Designing a nanobody against a bacterial HEPN domain protein

A glutamate sits midway along an acidic stripe on one helix of our target, a HEPN domain-containing protein from bacteria. The binder is a nanobody, whose three variable loops, CDR1 to CDR3, extend from a conserved framework. All the structures and effects on binding described here are computed by a model that predicts structure, and none is measured in a laboratory.

Target sequence: MICYIHILTICAESPKLLYNAALFRVRNIFTGYDKEHRTENEVEVFQEVALLQRSYPNMHVRRVISYTHLEKMMRVTENADFFSGLPRQTAQQMVKQSVTDFKNWLASLREYKKHTRKVSG

Starting nanobody: QVQLVESGGGLVQAGGSLRLSCAASGIIFSRYRMGWYRQAPGKERELVAGIFANGYFTYYADSVKGRFTISRDNAKNTVYLQMNSLKPEDTAVYYCAASSFGGDYYHYWGQGTQVTVSS

A model of the two together, with the target as the first chain:
Amino acid sequence: MICYIHILTICAESPKLLYNAALFRVRNIFTGYDKEHRTENEVEVFQEVALLQRSYPNMHVRRVISYTHLEKMMRVTENADFFSGLPRQTAQQMVKQSVTDFKNWLASLREYKKHTRKVSG
Amino acid sequence: QVQLVESGGGLVQAGGSLRLSCAASGIIFSRYRMGWYRQAPGKERELVAGIFANGYFTYYADSVKGRFTISRDNAKNTVYLQMNSLKPEDTAVYYCAASSFGGDYYHYWGQGTQVTVSS
């Protein structure tokens, strides 16, 4: 295992791995929300949502998962990238950034669709 | 180099039992969610059962609930699928999978083991 031999080098890359793990969940919750025939990835991520909501019945995950729910979900599922030895604030920031970036992408897509509809019509 | 090696498949009569094993190497096994998937001829691969890295949370396809049990032994880097009350519709190639969700969603896959249930 290369990770064991070069822990410092891999730890320097851990924030990017956590960001991508978090964003993966944000995307699959969004695309799999209220979907009848979920992909394998969506099925796996929604098992994590189920564990979160069983553990914290008041947390109702929406189509765009909040930072607070996502961070708690990654904790209760013991996500390896979240618990990779990063400082707590760094880990939380990476998870928060993934939600922020996804929301910004959605906003940009909505502006593009408004422009495209306007040009077409 | 990640390797997942399934064993325990074979031919069994309906109502019988089999226990599948999947030995993992090349990963920190205790950090991986493990799962069993199956693919019958002409059908899409489907989830059968999953078990989280900590071993406390498991989940099952509706078609196997109450009949199949997934478990893991982190000391042996092995995941198991106990299959009871087997039916002909359980006939498939069964695949072991490992997922860390780190970076990209990874399913490391074994080569599969055939389970055939005769009536």

Residues are numbered sequentially along each chain, not by an antibody scheme. The target's glutamate is E44, flanked by E40 and E48. Replacements are always in the binder, and each mutant is compared with the baseline, the best design so far. The model cannot place the starting nanobody on the target with confidence.

The first mutant, N54R+F57P+G103Y, is predicted to weaken binding. It puts a positive charge and a rigid proline into CDR2 and a large ring into CDR3. Neither version has a reliable pose, so contacts cannot explain the result.

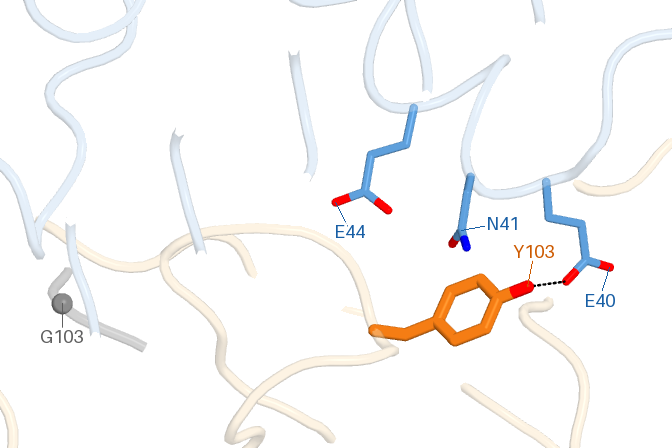
G103Y near target E40, N41 and E44, with the old binder laid onto the new pose, the old side chain gray, the new one orange and target residues blue. Each close-up shows one of several predicted models, with close polar atoms joined by dashes; the description keeps to bonds found in a majority of the models.

R33Y+F101I+G103A is less likely to bind, by the model. CDR1 loses a positive charge, while CDR3 gives up an aromatic ring and a flexible glycine. The placement stays uncertain, and the three effects cannot be separated.

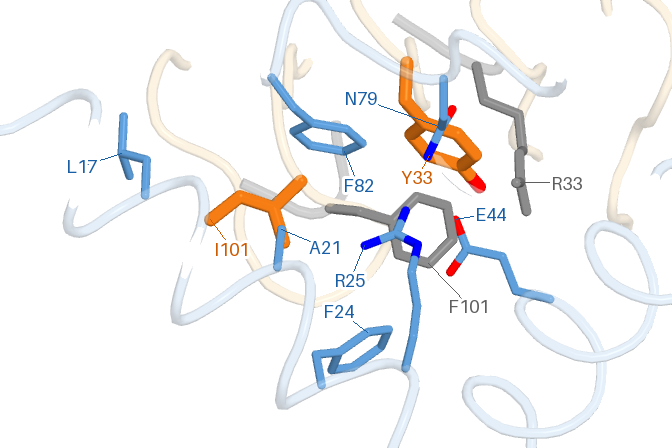
F101I and R33Y with target L17, A21, F24, R25, E44, N79 and F82.

With I27V+F57V+G103L, predicted binding weakens. Hydrophobic side chains shrink in CDR1 and CDR2, and a new one appears in CDR3, but no dependable interface emerges.

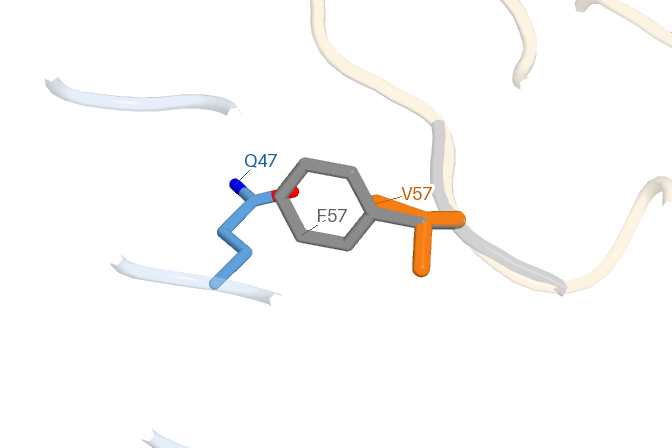
F57V beside target Q47, with the old binder laid onto the new pose.

Y59D+Y105H lowers the modelled likelihood of binding. CDR2 and CDR3 each lose a tyrosine. An aspartate could be unwelcome near an acidic helix, though without a trustworthy pose that is a guess.

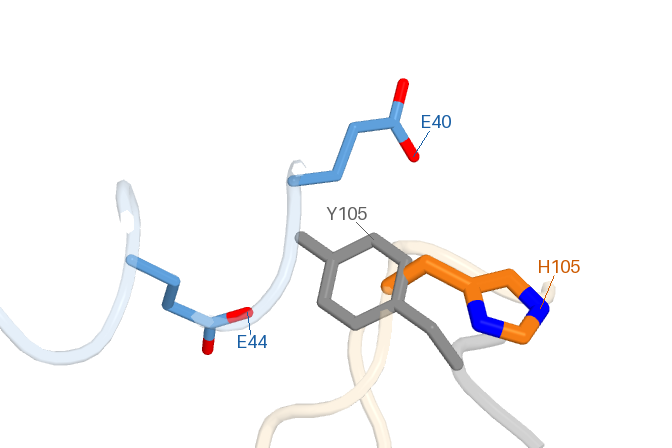
Y105H near target E40 and E44, with the old binder superposed on the new pose.

R33Y alone is predicted to weaken binding. This isolates the CDR1 position and suggests that arginine offers something a neutral ring lacks, perhaps its charge.

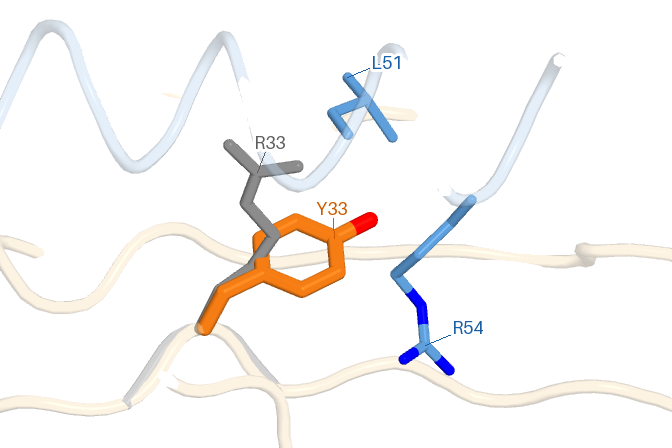
R33Y near target L51 and R54, with the old binder laid onto the new pose.

R33D+F57A makes binding less likely, by the model. It reverses that CDR1 charge and trims a CDR2 ring to a methyl group. The binder's position is again too uncertain to interpret.

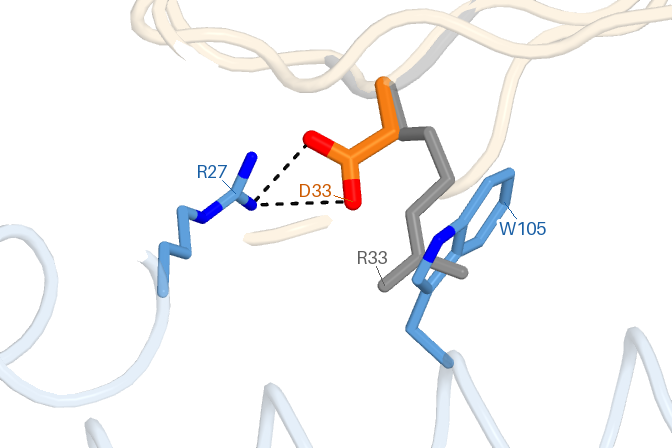
R33D near target R27 and W105, with the old binder superposed on the new pose.

For F52L+F57H, the prediction is weaker binding. Both CDR2 phenylalanines give way to smaller residues, one aliphatic and one polar. Lost hydrophobic surface may matter, but there are no reliable contacts to confirm it.

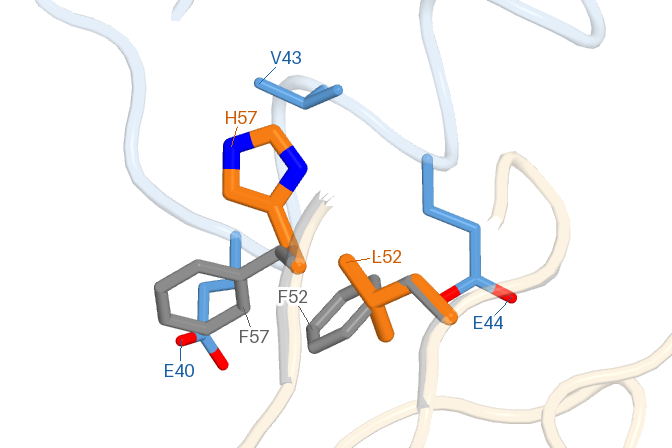
F52L and F57H near target E40, V43 and E44, with the old binder laid onto the new pose.

Y59F is less likely to bind, by the model. Only a hydroxyl group is removed from CDR2, so we may infer a use for it, possibly in hydrogen bonding. The starting nanobody remains the baseline.

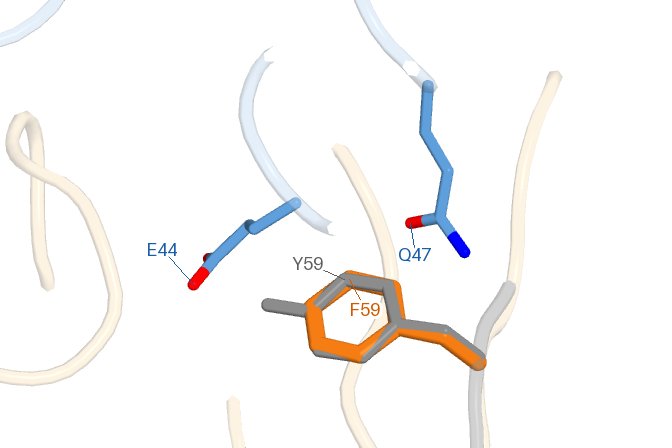
Y59F beside target E44 and Q47, with the old binder superposed on the new pose.

G103E+Y106G is predicted to strengthen binding and becomes the baseline. The model now settles on a pose, yet both CDR3 replacements lie at its margins: binder E103 grazes target L17 and N20, and binder G106 just reaches target N41. Such light contacts hardly explain the gain. Removing a bulky ring and relocating a glycine may let the loop adopt a shape that fits.

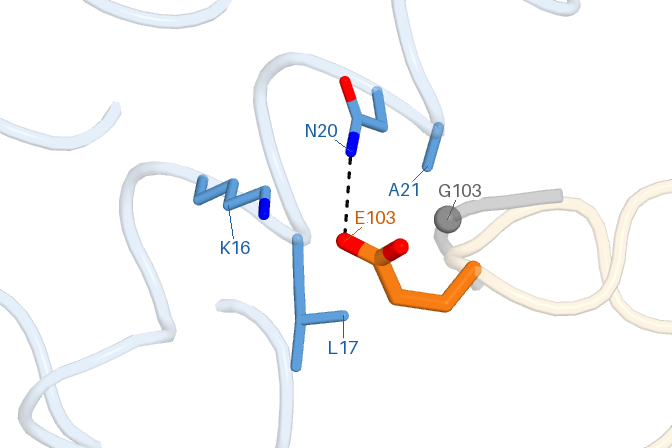
G103E with target K16, L17, N20 and A21.

R33N+G106L is far less likely to bind, by the model, and its pose is no longer reliable. In the baseline, binder R33 lies against target E44 and E48, forms salt bridges with both and hydrogen bonds to the E44 backbone. Asparagine is shorter and neutral, so it cannot supply those bridges. Leucine at binder position 106 may also restrict the loop.

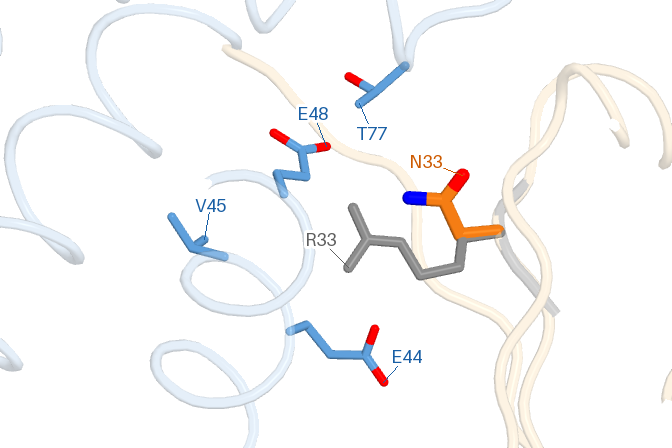
R33N with target E44, V45, E48 and T77, the mutant laid onto the earlier pose.

R33L+S99V+G102S greatly weakens predicted binding and leaves the placement uncertain. In the baseline's CDR3, S99 only brushes target E44, and G102 brushes target L17 and A21. Exchanging the salt bridges of binder R33 for a hydrocarbon among acids is the likeliest cause, although this mutant does not isolate it.

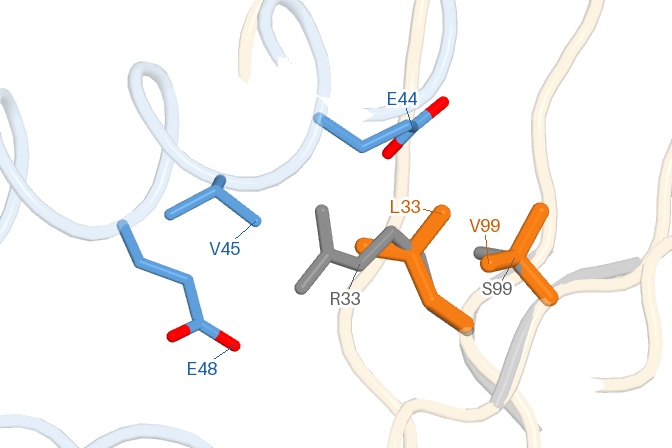
R33L and S99V with target E44, V45 and E48, the mutant laid onto the earlier pose.

F101I is predicted to weaken binding. The baseline's CDR3 phenylalanine nestles against target A21, F24 and R25 on one helix and E44, V45 and E48 on another. With isoleucine, the model loses confidence in the pose. Hydrophobicity alone seems insufficient here, and a broad, flat ring probably fills the space better than a branched chain.

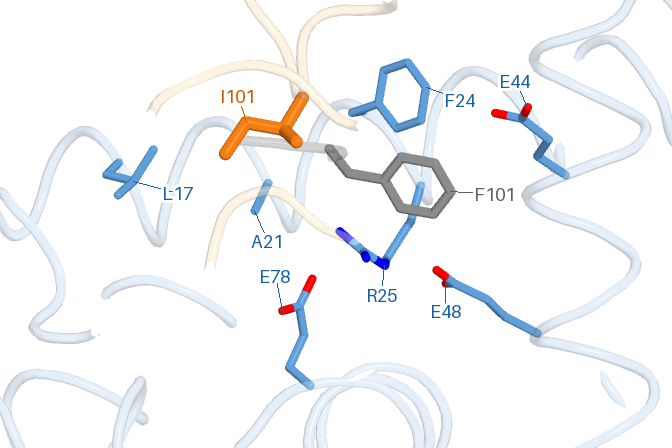
F101I among target L17, A21, F24, R25, E44, E48 and E78.

Y59R+F101L makes binding much less likely, by the model. The ring at binder position 101 goes again, along with the tyrosine that rests on target Q47, and no dependable pose remains. The result fits a preference for aromatic residues at both positions, without telling us how much each contributes.

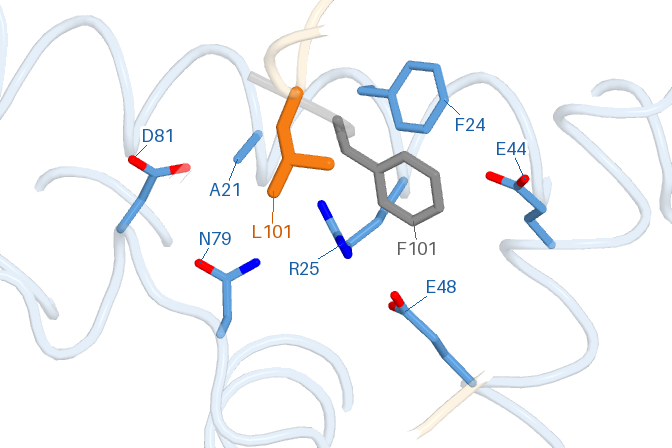
F101L among target A21, F24, R25, E44, E48, N79 and D81.

Y56N+H107R is predicted to strengthen binding greatly, and both replacements are carried forward. Position 56 in CDR2 makes no lasting target contact before or after. In CDR3, H107 hydrogen bonds to target N41 and E44 and leans on E44, whereas R107 keeps a bond to N41 and forms a salt bridge with target E40.

Elsewhere, binder R33 gains a salt bridge to target E78 and stops packing against E44. Binder N54 loses its hydrogen bond to the backbone of target V76, and binder F101 loses its packing with target R25. Better charge pairing plausibly outweighs these losses, though Y56N may help indirectly.

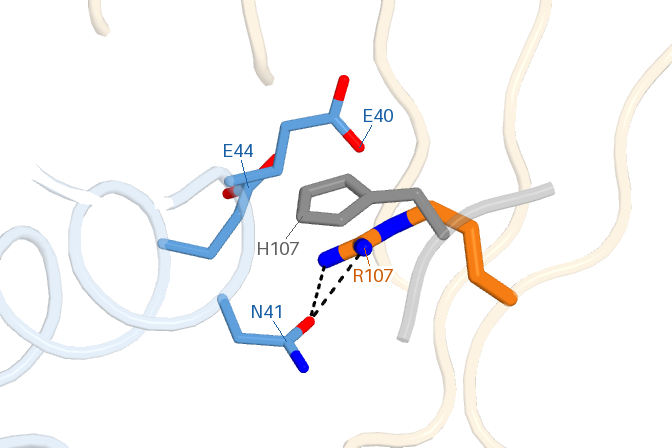
H107R with target E40, N41 and E44.

G102Y is more likely to bind, by the model, and becomes the baseline. The CDR3 glycine has no persistent contact at this stage, while tyrosine reaches target N79 and F82. Binder N54 also settles against target E78, and binder Y105 against target A21, with a hydrogen bond to its backbone. The ring appears to cover unused surface and help seat its neighbours.

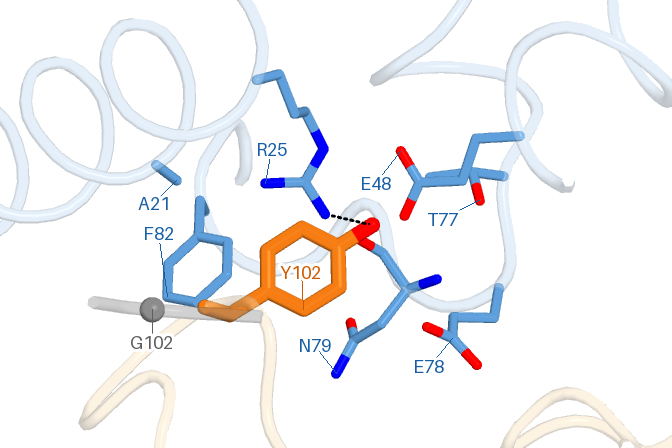
G102Y among target A21, R25, E48, T77, E78, N79 and F82.

I28T+F57Y leaves predicted binding essentially unchanged and is not kept. Neither residue at position 28 in CDR1 engages the target consistently. Binder F57 lies against target Q47, A50, L51 and R54, and tyrosine keeps these contacts except for A50. Its added hydroxyl seems to bring little.

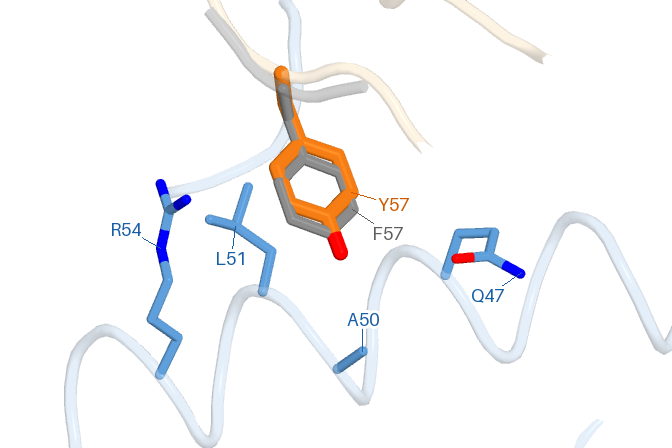
F57Y beside target Q47, A50, L51 and R54.

N54S+F57K+S99L is predicted to strengthen binding and is carried forward. The pose shifts. In CDR2, position 54 moves from target E78 to N79, and K57 retains only target L51 from the phenylalanine's contacts. In CDR3, L99 presses against target E44, where serine had no stable contact.

Binder F101 regains target R25, and binder F52 leaves target Q47. Binder R33 gains packing against target E48, but loses its packing and salt bridge with E78 and comes close to the like charge of target R25. Leucine may fill a gap, and lysine may suit the acidic surroundings, but no single replacement can take the credit.

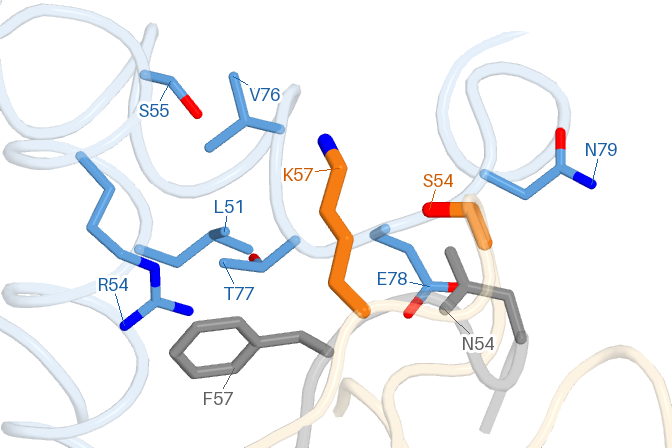
F57K and N54S with target L51, R54, S55, V76, T77, E78 and N79.

That mutant is the best design overall. It carries N54S+Y56N+F57K+S99L+G102Y+G103E+Y106G+H107R, has a confidently modelled interface and is predicted to be far more likely to bind than the start.

Final nanobody: QVQLVESGGGLVQAGGSLRLSCAASGIIFSRYRMGWYRQAPGKERELVAGIFASGNKTYYADSVKGRFTISRDNAKNTVYLQMNSLKPEDTAVYYCAALSFYEDYGRYWGQGTQVTVSS

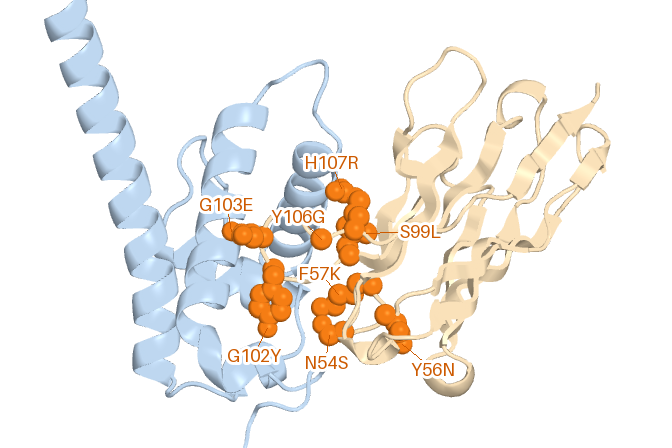
The final complex, with the target pale blue, the binder pale orange and side chains that differ from the start as orange spheres.

The predictions favor a binder that meets the target's acidic helix with positive charges and hydrogen bond donors. In the final design, binder R33 forms salt bridges with target E44 and E48, and framework R45 pairs with target E40. Binder R107 now hydrogen bonds to target N41 and the E40 backbone. Tyrosines combine packing with hydrogen bonding, as binder Y37 and Y59 bond to target E44 and binder Y105 to target E48 and the V45 backbone. The case for the framework residues rests on the modelled structure alone.

Around this polar center, the predictions favor large side chains that pack well. Binder F101 ends up against target A21, R25, M74, E78 and F82, and binder F52 against target E48, L51 and T77. Tyrosine is preferred to glycine at binder position 102, although its partner changes with the pose and is finally target L17. Binder L99, E103 and G106 are supported only as parts of combinations, and position 57 can do without a ring in the final setting.

The changes to avoid, by the model, are removing or reversing the charge at binder position 33, exchanging the ring at 101 for an aliphatic chain, and giving up the tyrosine at 59.